The target is a Cupin 2 conserved barrel domain protein from Methanosphaerula palustris, possibly a single domain of it: MIYDTATSPYIRVMDNSLLCELIHPGKTQDDIKIRYRLAHVFVLKGESTLPRLLKNSAEVYYMIRGQGLMHIDEQADSIDAGQAVVIPAGSVQFISNTGEKDLEFLAIVDPMWDKADEICIPCNR

The starting design is a 79-residue minibinder: NKLSRKERREERRDKREKSRLESHWRYAKEFIEEGDTDENTLEFLKIFVELLEERLKRKPNDKTARERLKEVKKYLKSQ

Folding the sequences together gives this model.
């Protein structure tokens, strides 16, 4: 089974990123034995994701293109293409695009992403 | 000042836990000061209570965690 960003929609999701959900084991009729959700994500030039946490899932970003500042709890680190980061369950996180190009990465959520697991932290008050 | 492998691993875990608790506190303090009663804010604060309680089970002498737990619980009860 081949999953393709060309035939799957990108949507602006709760954290302000543009996300194409490629593989979600709970949303397919196929018997796939993986436990994680795979998405392809953009954070546009000049943008940042909004702070959020996942209660029970860890998240992995693998950076394909661009340059970002990855915030996990009180730590902030630059992250570039070819690097990966693990975001523990329960950590407050967001990523800022600090480069001149759109920031592009894969996002893995393990166990698979569930809307009820996600808390978006209000920033616009 | 020579730490075993087990002690170094525990120290790193403790530092990560403190960082998580501090980040949650920074948001929580802002919400409490503003009197924020949004549903997502209250859920965030309840998660923070759970993290502080877990911290105190492992580190019962953490006075900062105890003070913050009291403060957040007081705010939640007033809602």
């Amino acid at each position: 089974m081949i999953y393709d960003t060309a035939t799957s929609p990108y949507i602006r999701v709760m954290d302000n990123s543009l996300l194409c959900e490629l593989i979600h084991p709970g949303k397919t009729q196929d018997d796939i034995k993986i436990r994680y959700r795979l998405a392809h994500v953009f954070v546009l030039k000049g943008e940042s994701t909004l702070p959020r946490l996942l209660k029970n899932s860890a998240e992995v970003y693998y950076m394909i293109r661009g340059q970002g500042l990855m915030h996990i709890d009180e730590q902030a680190d630059s992250i570039d293409a070819g690097q990966a980061v693990v975001i523990p369950a329960g950590s407050v996180q967001f990523i800022s695009n600090t480069g001149e190009k759109d920031l592009e990465f894969l996002a893995i959520v393990d166990p698979m992403w569930d809307k009820a697991d996600e808390i978006c932290i209000p920033c616009n008050r | 000042n020579k730490l075993s492998r087990k002690e170094r691993r525990e120290e790193r875990r403790d530092k990560r836990e403190k960082s998580r608790l501090e980040s949650h506190w920074r948001y929580a303090k802002e919400f409490i000061e503003e009197g924020d009663t949004d549903e997502n804010t209250l859920e965030f604060l309840k998660i923070f209570v759970e993290l502080l309680e877990e911290r105190l089970k492992r580190k019962p002498n953490d006075k900062t965690a105890r003070e913050r737990l009291k403060e957040v619980k007081k705010y939640l009860k007033s809602q």

The site includes a polar patch on the target around Asp73, Glu74, Gly90 and Ser91, and a largely hydrophobic surface formed by Pro51, Leu53, Val92, Ile119 and Ile121, with Lys55 and Arg125 nearby. The binder meets it mainly with its first two helices. All structures and outcomes here are computer predictions of binding, with nothing measured. Each candidate is built from the working design, the best one so far, and compared with it.

What happens with S23A and E30P, both in the binder's first helix?

The candidate scores above the starting design, and both replacements carry forward. Ser23 lies against the target's Asp73 and Glu74 and hydrogen-bonds to Glu74. Ala23 keeps both contacts and makes the bond through its backbone, so the hydroxyl seems dispensable. Position 30 has no lasting contact before or after. Elsewhere, the binder's Arg20 settles against the target's Ser91, while its Phe31 leaves Ile121. Neither replacement can be credited alone.

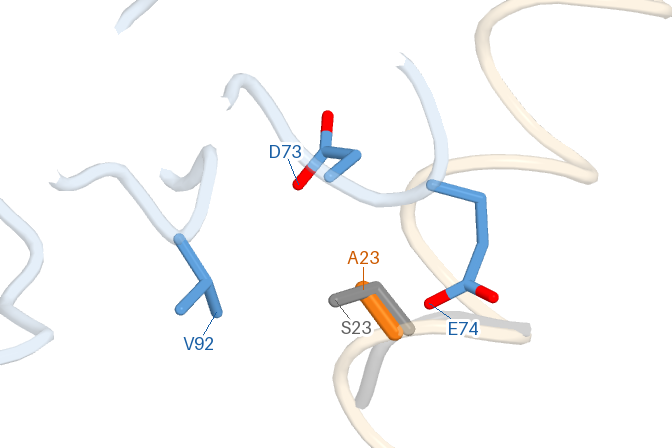
S23A beside Asp73, Glu74 and Val92, with the old side chain gray, the new one orange and target residues blue, as in all close-ups. Each close-up shows one of several predicted models, with close polar atoms joined by dashes; the text goes by what most predictions agree on, which may be fewer bonds.

How does the binder take E22Q in the first helix and I47V in the second?

This pair scores above the working design and is kept. Gln22 rests on the target's Glu74 as Glu22 did, but without setting one negative charge beside another, which may explain the gain. The shorter Val47 still meets the target's Lys55 and gives up Ile119.

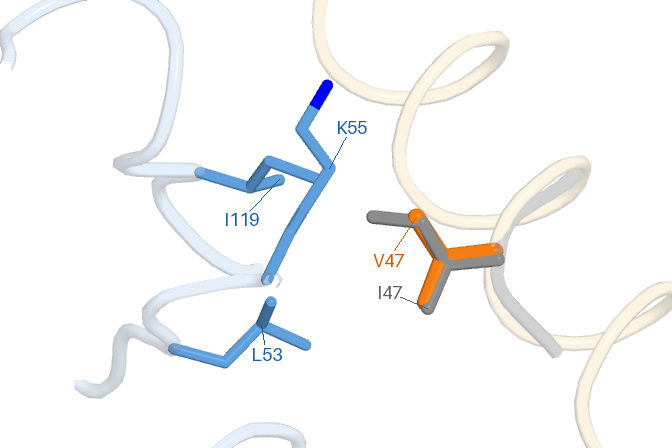
I47V with the target's Leu53, Lys55 and Ile119.

What comes of R20F and F31Y in the first helix?

The result scores far below the working design, and no reliable bound arrangement is predicted. In the working design, Arg20 lies along the target's Asp73, Gly90 and Ser91 and hydrogen-bonds to the backbone of Ala89, while Phe31 rests on Pro122 and Arg125. Phenylalanine offers the polar patch neither charge nor a hydrogen-bond donor, a plausible cost, though the hydroxyl added at 31 may also matter.

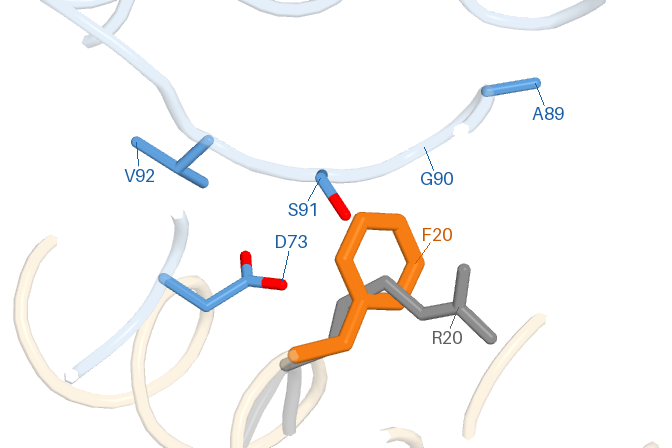
R20F, overlaid on the working design's pose, near the target's Asp73, Ala89, Gly90 and Ser91.

How do R26G in the first helix and E50Q in the second fare?

They score below the working design and are dropped. Arg26 forms a salt bridge with the target's Glu74, which glycine cannot supply, and the binder's Ala23 loses its hold on Glu74 too. Glycine also tends to loosen a helix. Position 50 makes no regular contact in either form, so R26G is the likelier cause.

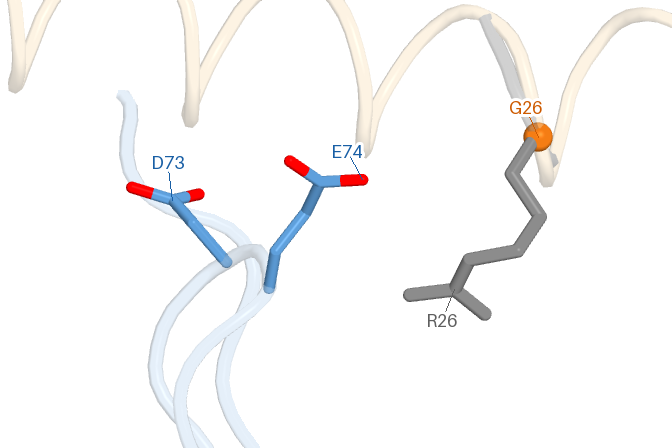
R26G next to the target's Asp73 and Glu74.

What about A23F in the first helix, with F44L in the second?

This candidate scores far below the working design. Phe23 keeps the target's Asp73 and Glu74 and reaches Val92, while Leu44 keeps Leu53 and Ile121 and adds Ile119. Yet the binder's His24 loses Val92, and its Tyr27 loses both Val92 and Pro51. A bulky ring at 23 may be crowding these neighbors off the surface, although the loss of the ring at 44 could contribute.

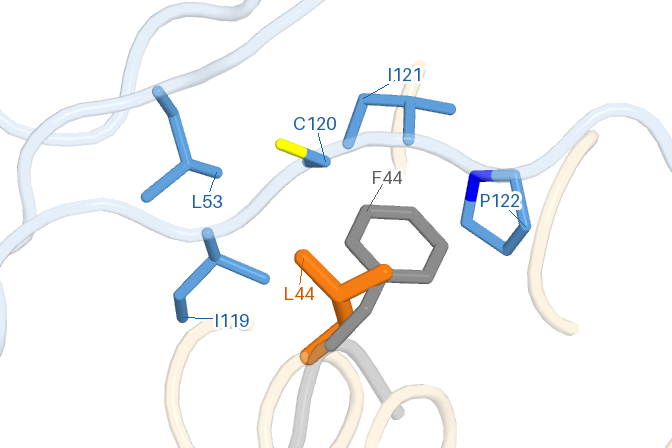
F44L among the target's Leu53, Ile119 and Ile121.

Where does F31H in the first helix lead, alongside V47I in the second?

It leads to a candidate scoring far below the working design. Ile47 regains the target's Ile119 and keeps Lys55. His31 stays on Pro122 and hydrogen-bonds to its backbone, but loses the contact Phe31 has with Arg125. A smaller, more polar ring may cover this surface less well. Because V47I also undoes part of an earlier gain, the blame cannot be assigned.

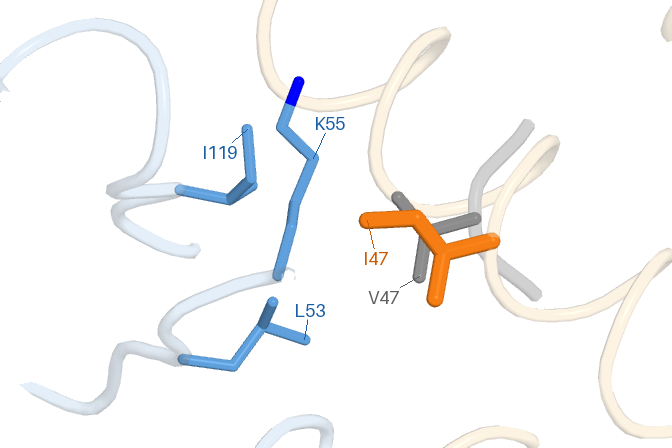
V47I with the target's Leu53, Lys55 and Ile119.

What do S19Y and F31E do in the first helix?

Together they score below the working design. Tyr19 lies against the target's Glu74 and Gln75 but lacks the hydrogen bond from Ser19 to the Glu74 backbone. Glu31 only grazes Pro122 and Arg125, and forms no salt bridge with the arginine despite its opposite charge. This suggests that nonpolar coverage matters more than charge at 31.

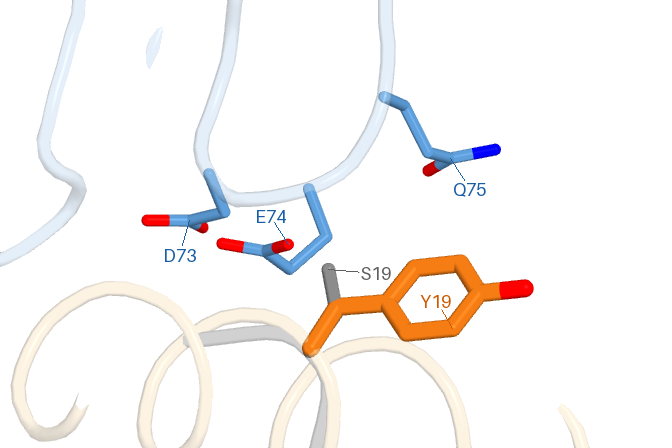
S19Y beside the target's Asp73, Glu74 and Gln75.

How does E34K in the first helix work out with F48S in the second?

The candidate scores above the working design and takes its place. Glu34 has by now lost its original salt bridge to the target's Arg125, and Lys34 finds a hydrogen bond to Asn124. Position 48 has no consistent contact either way. Other binder residues shift: Phe31 regains Ile121, Phe44 picks up Val92 as His24 lets it go, and Asn40 trades a hydrogen bond to the Cys120 backbone for contact with Pro122. Closer seating on the hydrophobic surface may count as much as the new bond.

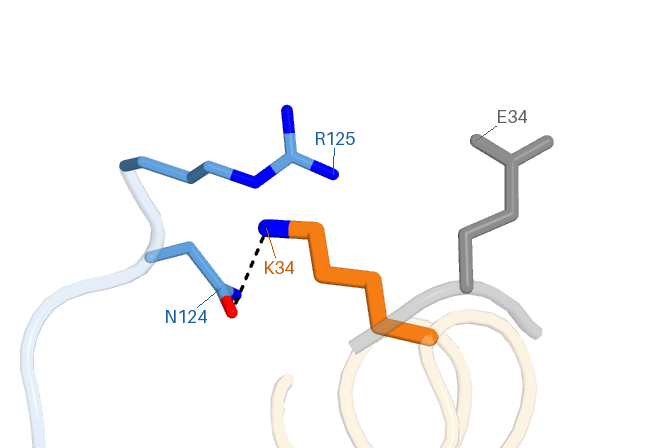
E34K near the target's Asn124 and Arg125.

What follows from A23Y in the first helix and D38Y in the loop after it?

The pair scores far below the working design, with no dependable placement on the target. Asp38 only brushes the target's Pro122, whereas Ala23 sits directly against Asp73 and Glu74. As with phenylalanine, a large ring probably has too little room at 23, though the loop replacement cannot be cleared.

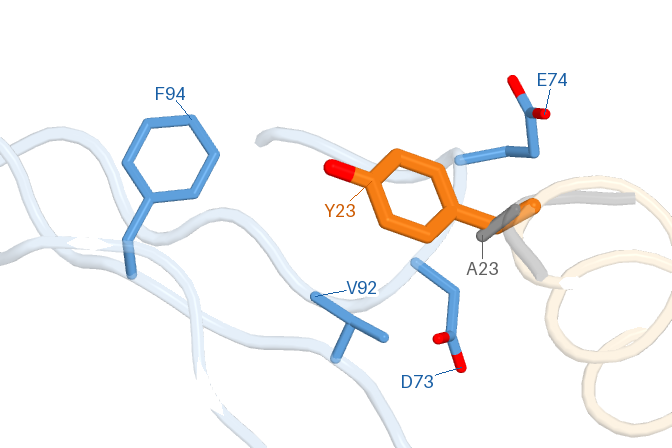
A23Y with the target's Asp73, Glu74, Val92 and Phe94.

What is the effect of E71A and K73Q in the binder's third helix?

The candidate scores about level with the working design, which stays as it is. Neither position holds a contact with the target before or after, and removing these two distant charges seems to matter little.

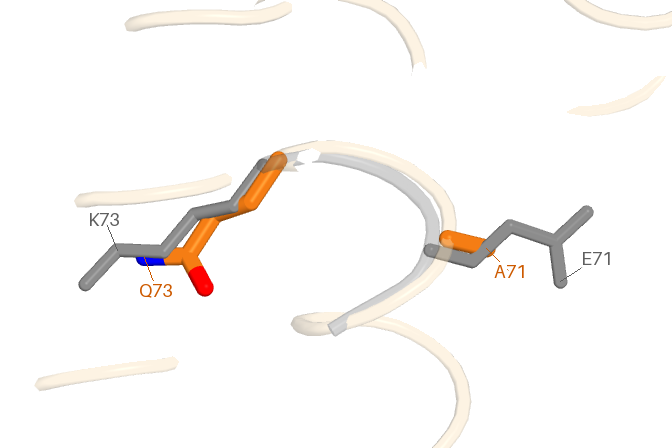
E71A and K73Q, with no target residue near enough to be drawn.

How does the second helix respond to T41V, E43R, K46E and E54Q?

This set scores above the working design, and all four are carried forward. Thr41 hardly reaches the target's Pro122, while Val41, with a methyl in place of the hydroxyl, sits against it. Arg43 keeps the contact Glu43 has with Ile119 and adds hydrogen bonds to the backbone of Ala116 and Glu118. Its guanidinium group can donate to backbone carbonyls, which a carboxylate cannot. Positions 46 and 54 have no persistent contacts, so 41 and 43 are the likelier sources of the gain.

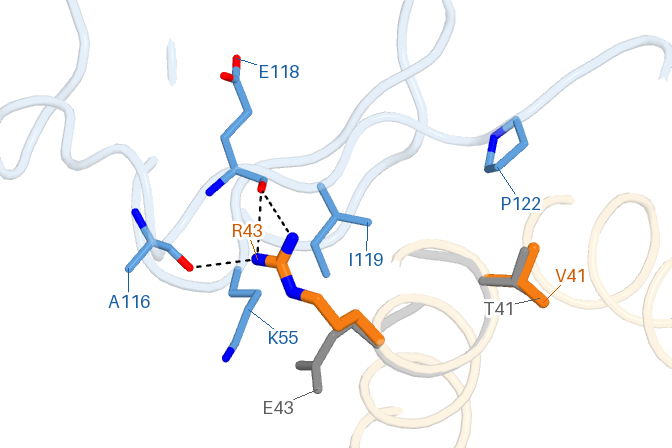
E43R and T41V with the target's Lys55, Ala116, Glu118, Ile119 and Pro122.

What happens with D38W in the loop and F44Y in the second helix?

The design scores far below the working one. Trp38 covers the target's Pro122 and Arg125, much more than Asp38 does, but Tyr44 loses Val92 while keeping Leu53 and Ile121. A hydroxyl may fit poorly among these nonpolar side chains, or the tryptophan may disturb the loop.

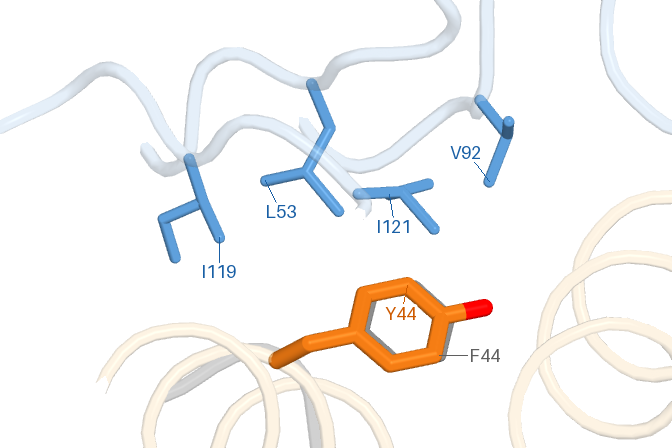
F44Y among the target's Leu53, Val92, Ile119 and Ile121.

How do R20N in the first helix and N40V in the second turn out?

They score far below the working design, and the binder's position becomes uncertain. Arg20 at this stage forms a salt bridge with the target's Asp73 and a hydrogen bond to Ser91. Asparagine is polar but short and uncharged, so it probably cannot do both jobs. Val40 also replaces an asparagine that rests on Pro122, with unknown effect.

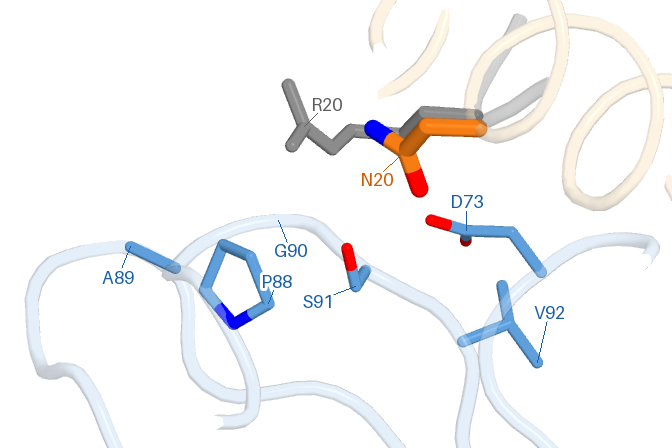
R20N, overlaid on the working design's pose, near the target's Asp73, Gly90 and Ser91.

What about Q22R and H24K, close together in the first helix?

This candidate scores far below the working design and yields no trustworthy complex. Gln22 lies against the target's Glu74, and His24 hydrogen-bonds to the backbone of Gly90. Positive charge might seem to suit the acidic patch, but a flexible lysine may not reproduce the histidine's bond, and both new charges land near the binder's Arg20 and Arg26. These explanations remain guesses.

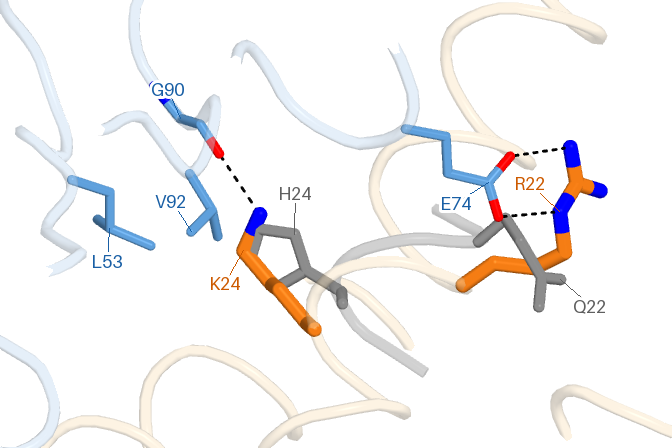
H24K and Q22R with the target's Glu74, Gly90 and Val92.

What does R20L do when paired with F31Y in the first helix?

The combination scores far below the working design. Leu20 touches only the target's Asp73, losing the salt bridge, the bond to Ser91 and the contact with Gly90. Tyr31 keeps Ile121, reaches Arg125 and hydrogen-bonds to the Pro122 backbone, but the binder's Asn40 comes off Pro122 and its Val47 off Leu53. Losing the arginine is again a likely cause, though the tyrosine may unsettle the second helix.

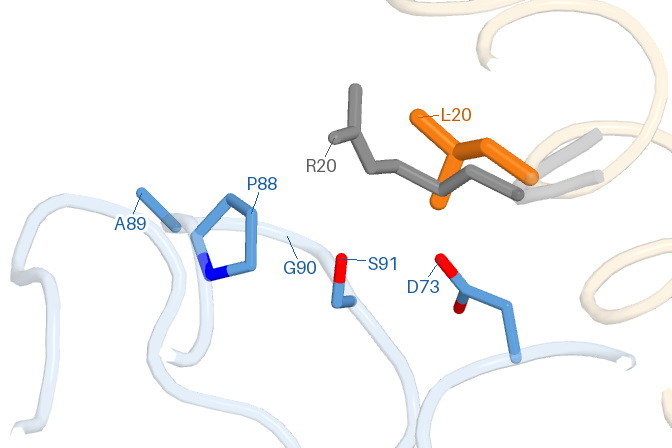
R20L beside the target's Asp73, Gly90 and Ser91.

How does the binder fare with A23G in the first helix and R43K in the second?

It scores far below the working design. Gly23 scarcely meets the target's Asp73 and Glu74, and the salt bridges from the binder's Arg20 and Arg26 both disappear. Alanine's methyl may help seat and stiffen this helix. Lys43 keeps the charge and the Ile119 contact but loses the bonds to Ala116 and Glu118, suggesting that arginine's reach and multiple donors matter.

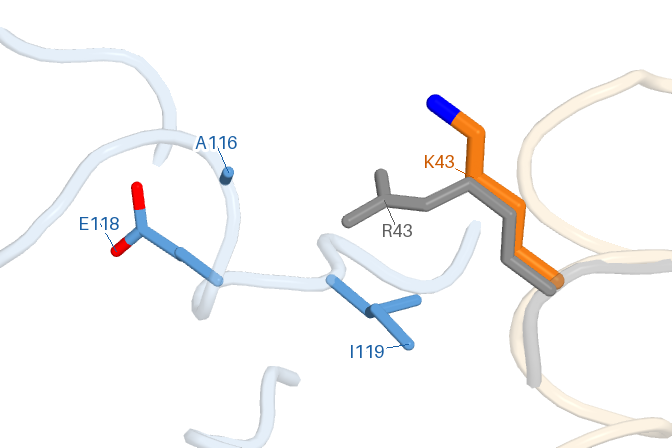
R43K with the target's Ala116, Glu118 and Ile119.

The best design overall is the one completed by T41V, E43R, K46E and E54Q, which also carries S23A, E30P, E22Q, I47V, E34K and F48S. It scores far above the start, with a confidently predicted interface: NKLSRKERREERRDKREKSRLQAHWRYAKPFIEKGDTDENVLRFLEVSVELLEQRLKRKPNDKTARERLKEVKKYLKSQ

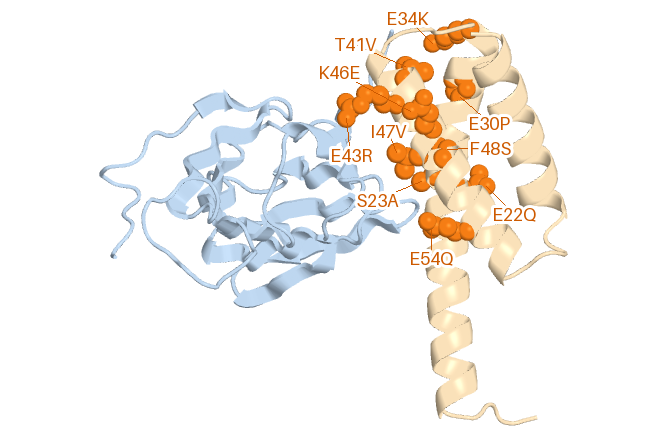
The whole final complex, target pale blue and binder pale orange, with side chains that differ from the start as orange spheres.

What does this target want from a binder?

At the polar patch, the predictions favor arginines at binder positions 20 and 26, paired with the target's Asp73 and Glu74. They favor a small but real side chain at 23, preferably alanine, and neutral glutamine at 22, with Ser19 and His24 bonding to the target's backbone.

On the hydrophobic surface, they favor Tyr27, Phe31 and Phe44 gathered around the target's Ile121, with Val47 against Leu53 and Lys55, and Asn40 and Val41 against Pro122. Position 43 does best as arginine, reaching the backbone of Ala116 and Glu118.

The predictions argue against removing Arg20 or Arg26, rings or glycine at 23, polar substitutes for Phe31, replacing Phe44, large aromatics at 38, and added positive charge at 22 and 24. Every replacement comes with at least one other, so these preferences are inferences, firmest where a pattern repeats, as at 20, 23 and 31.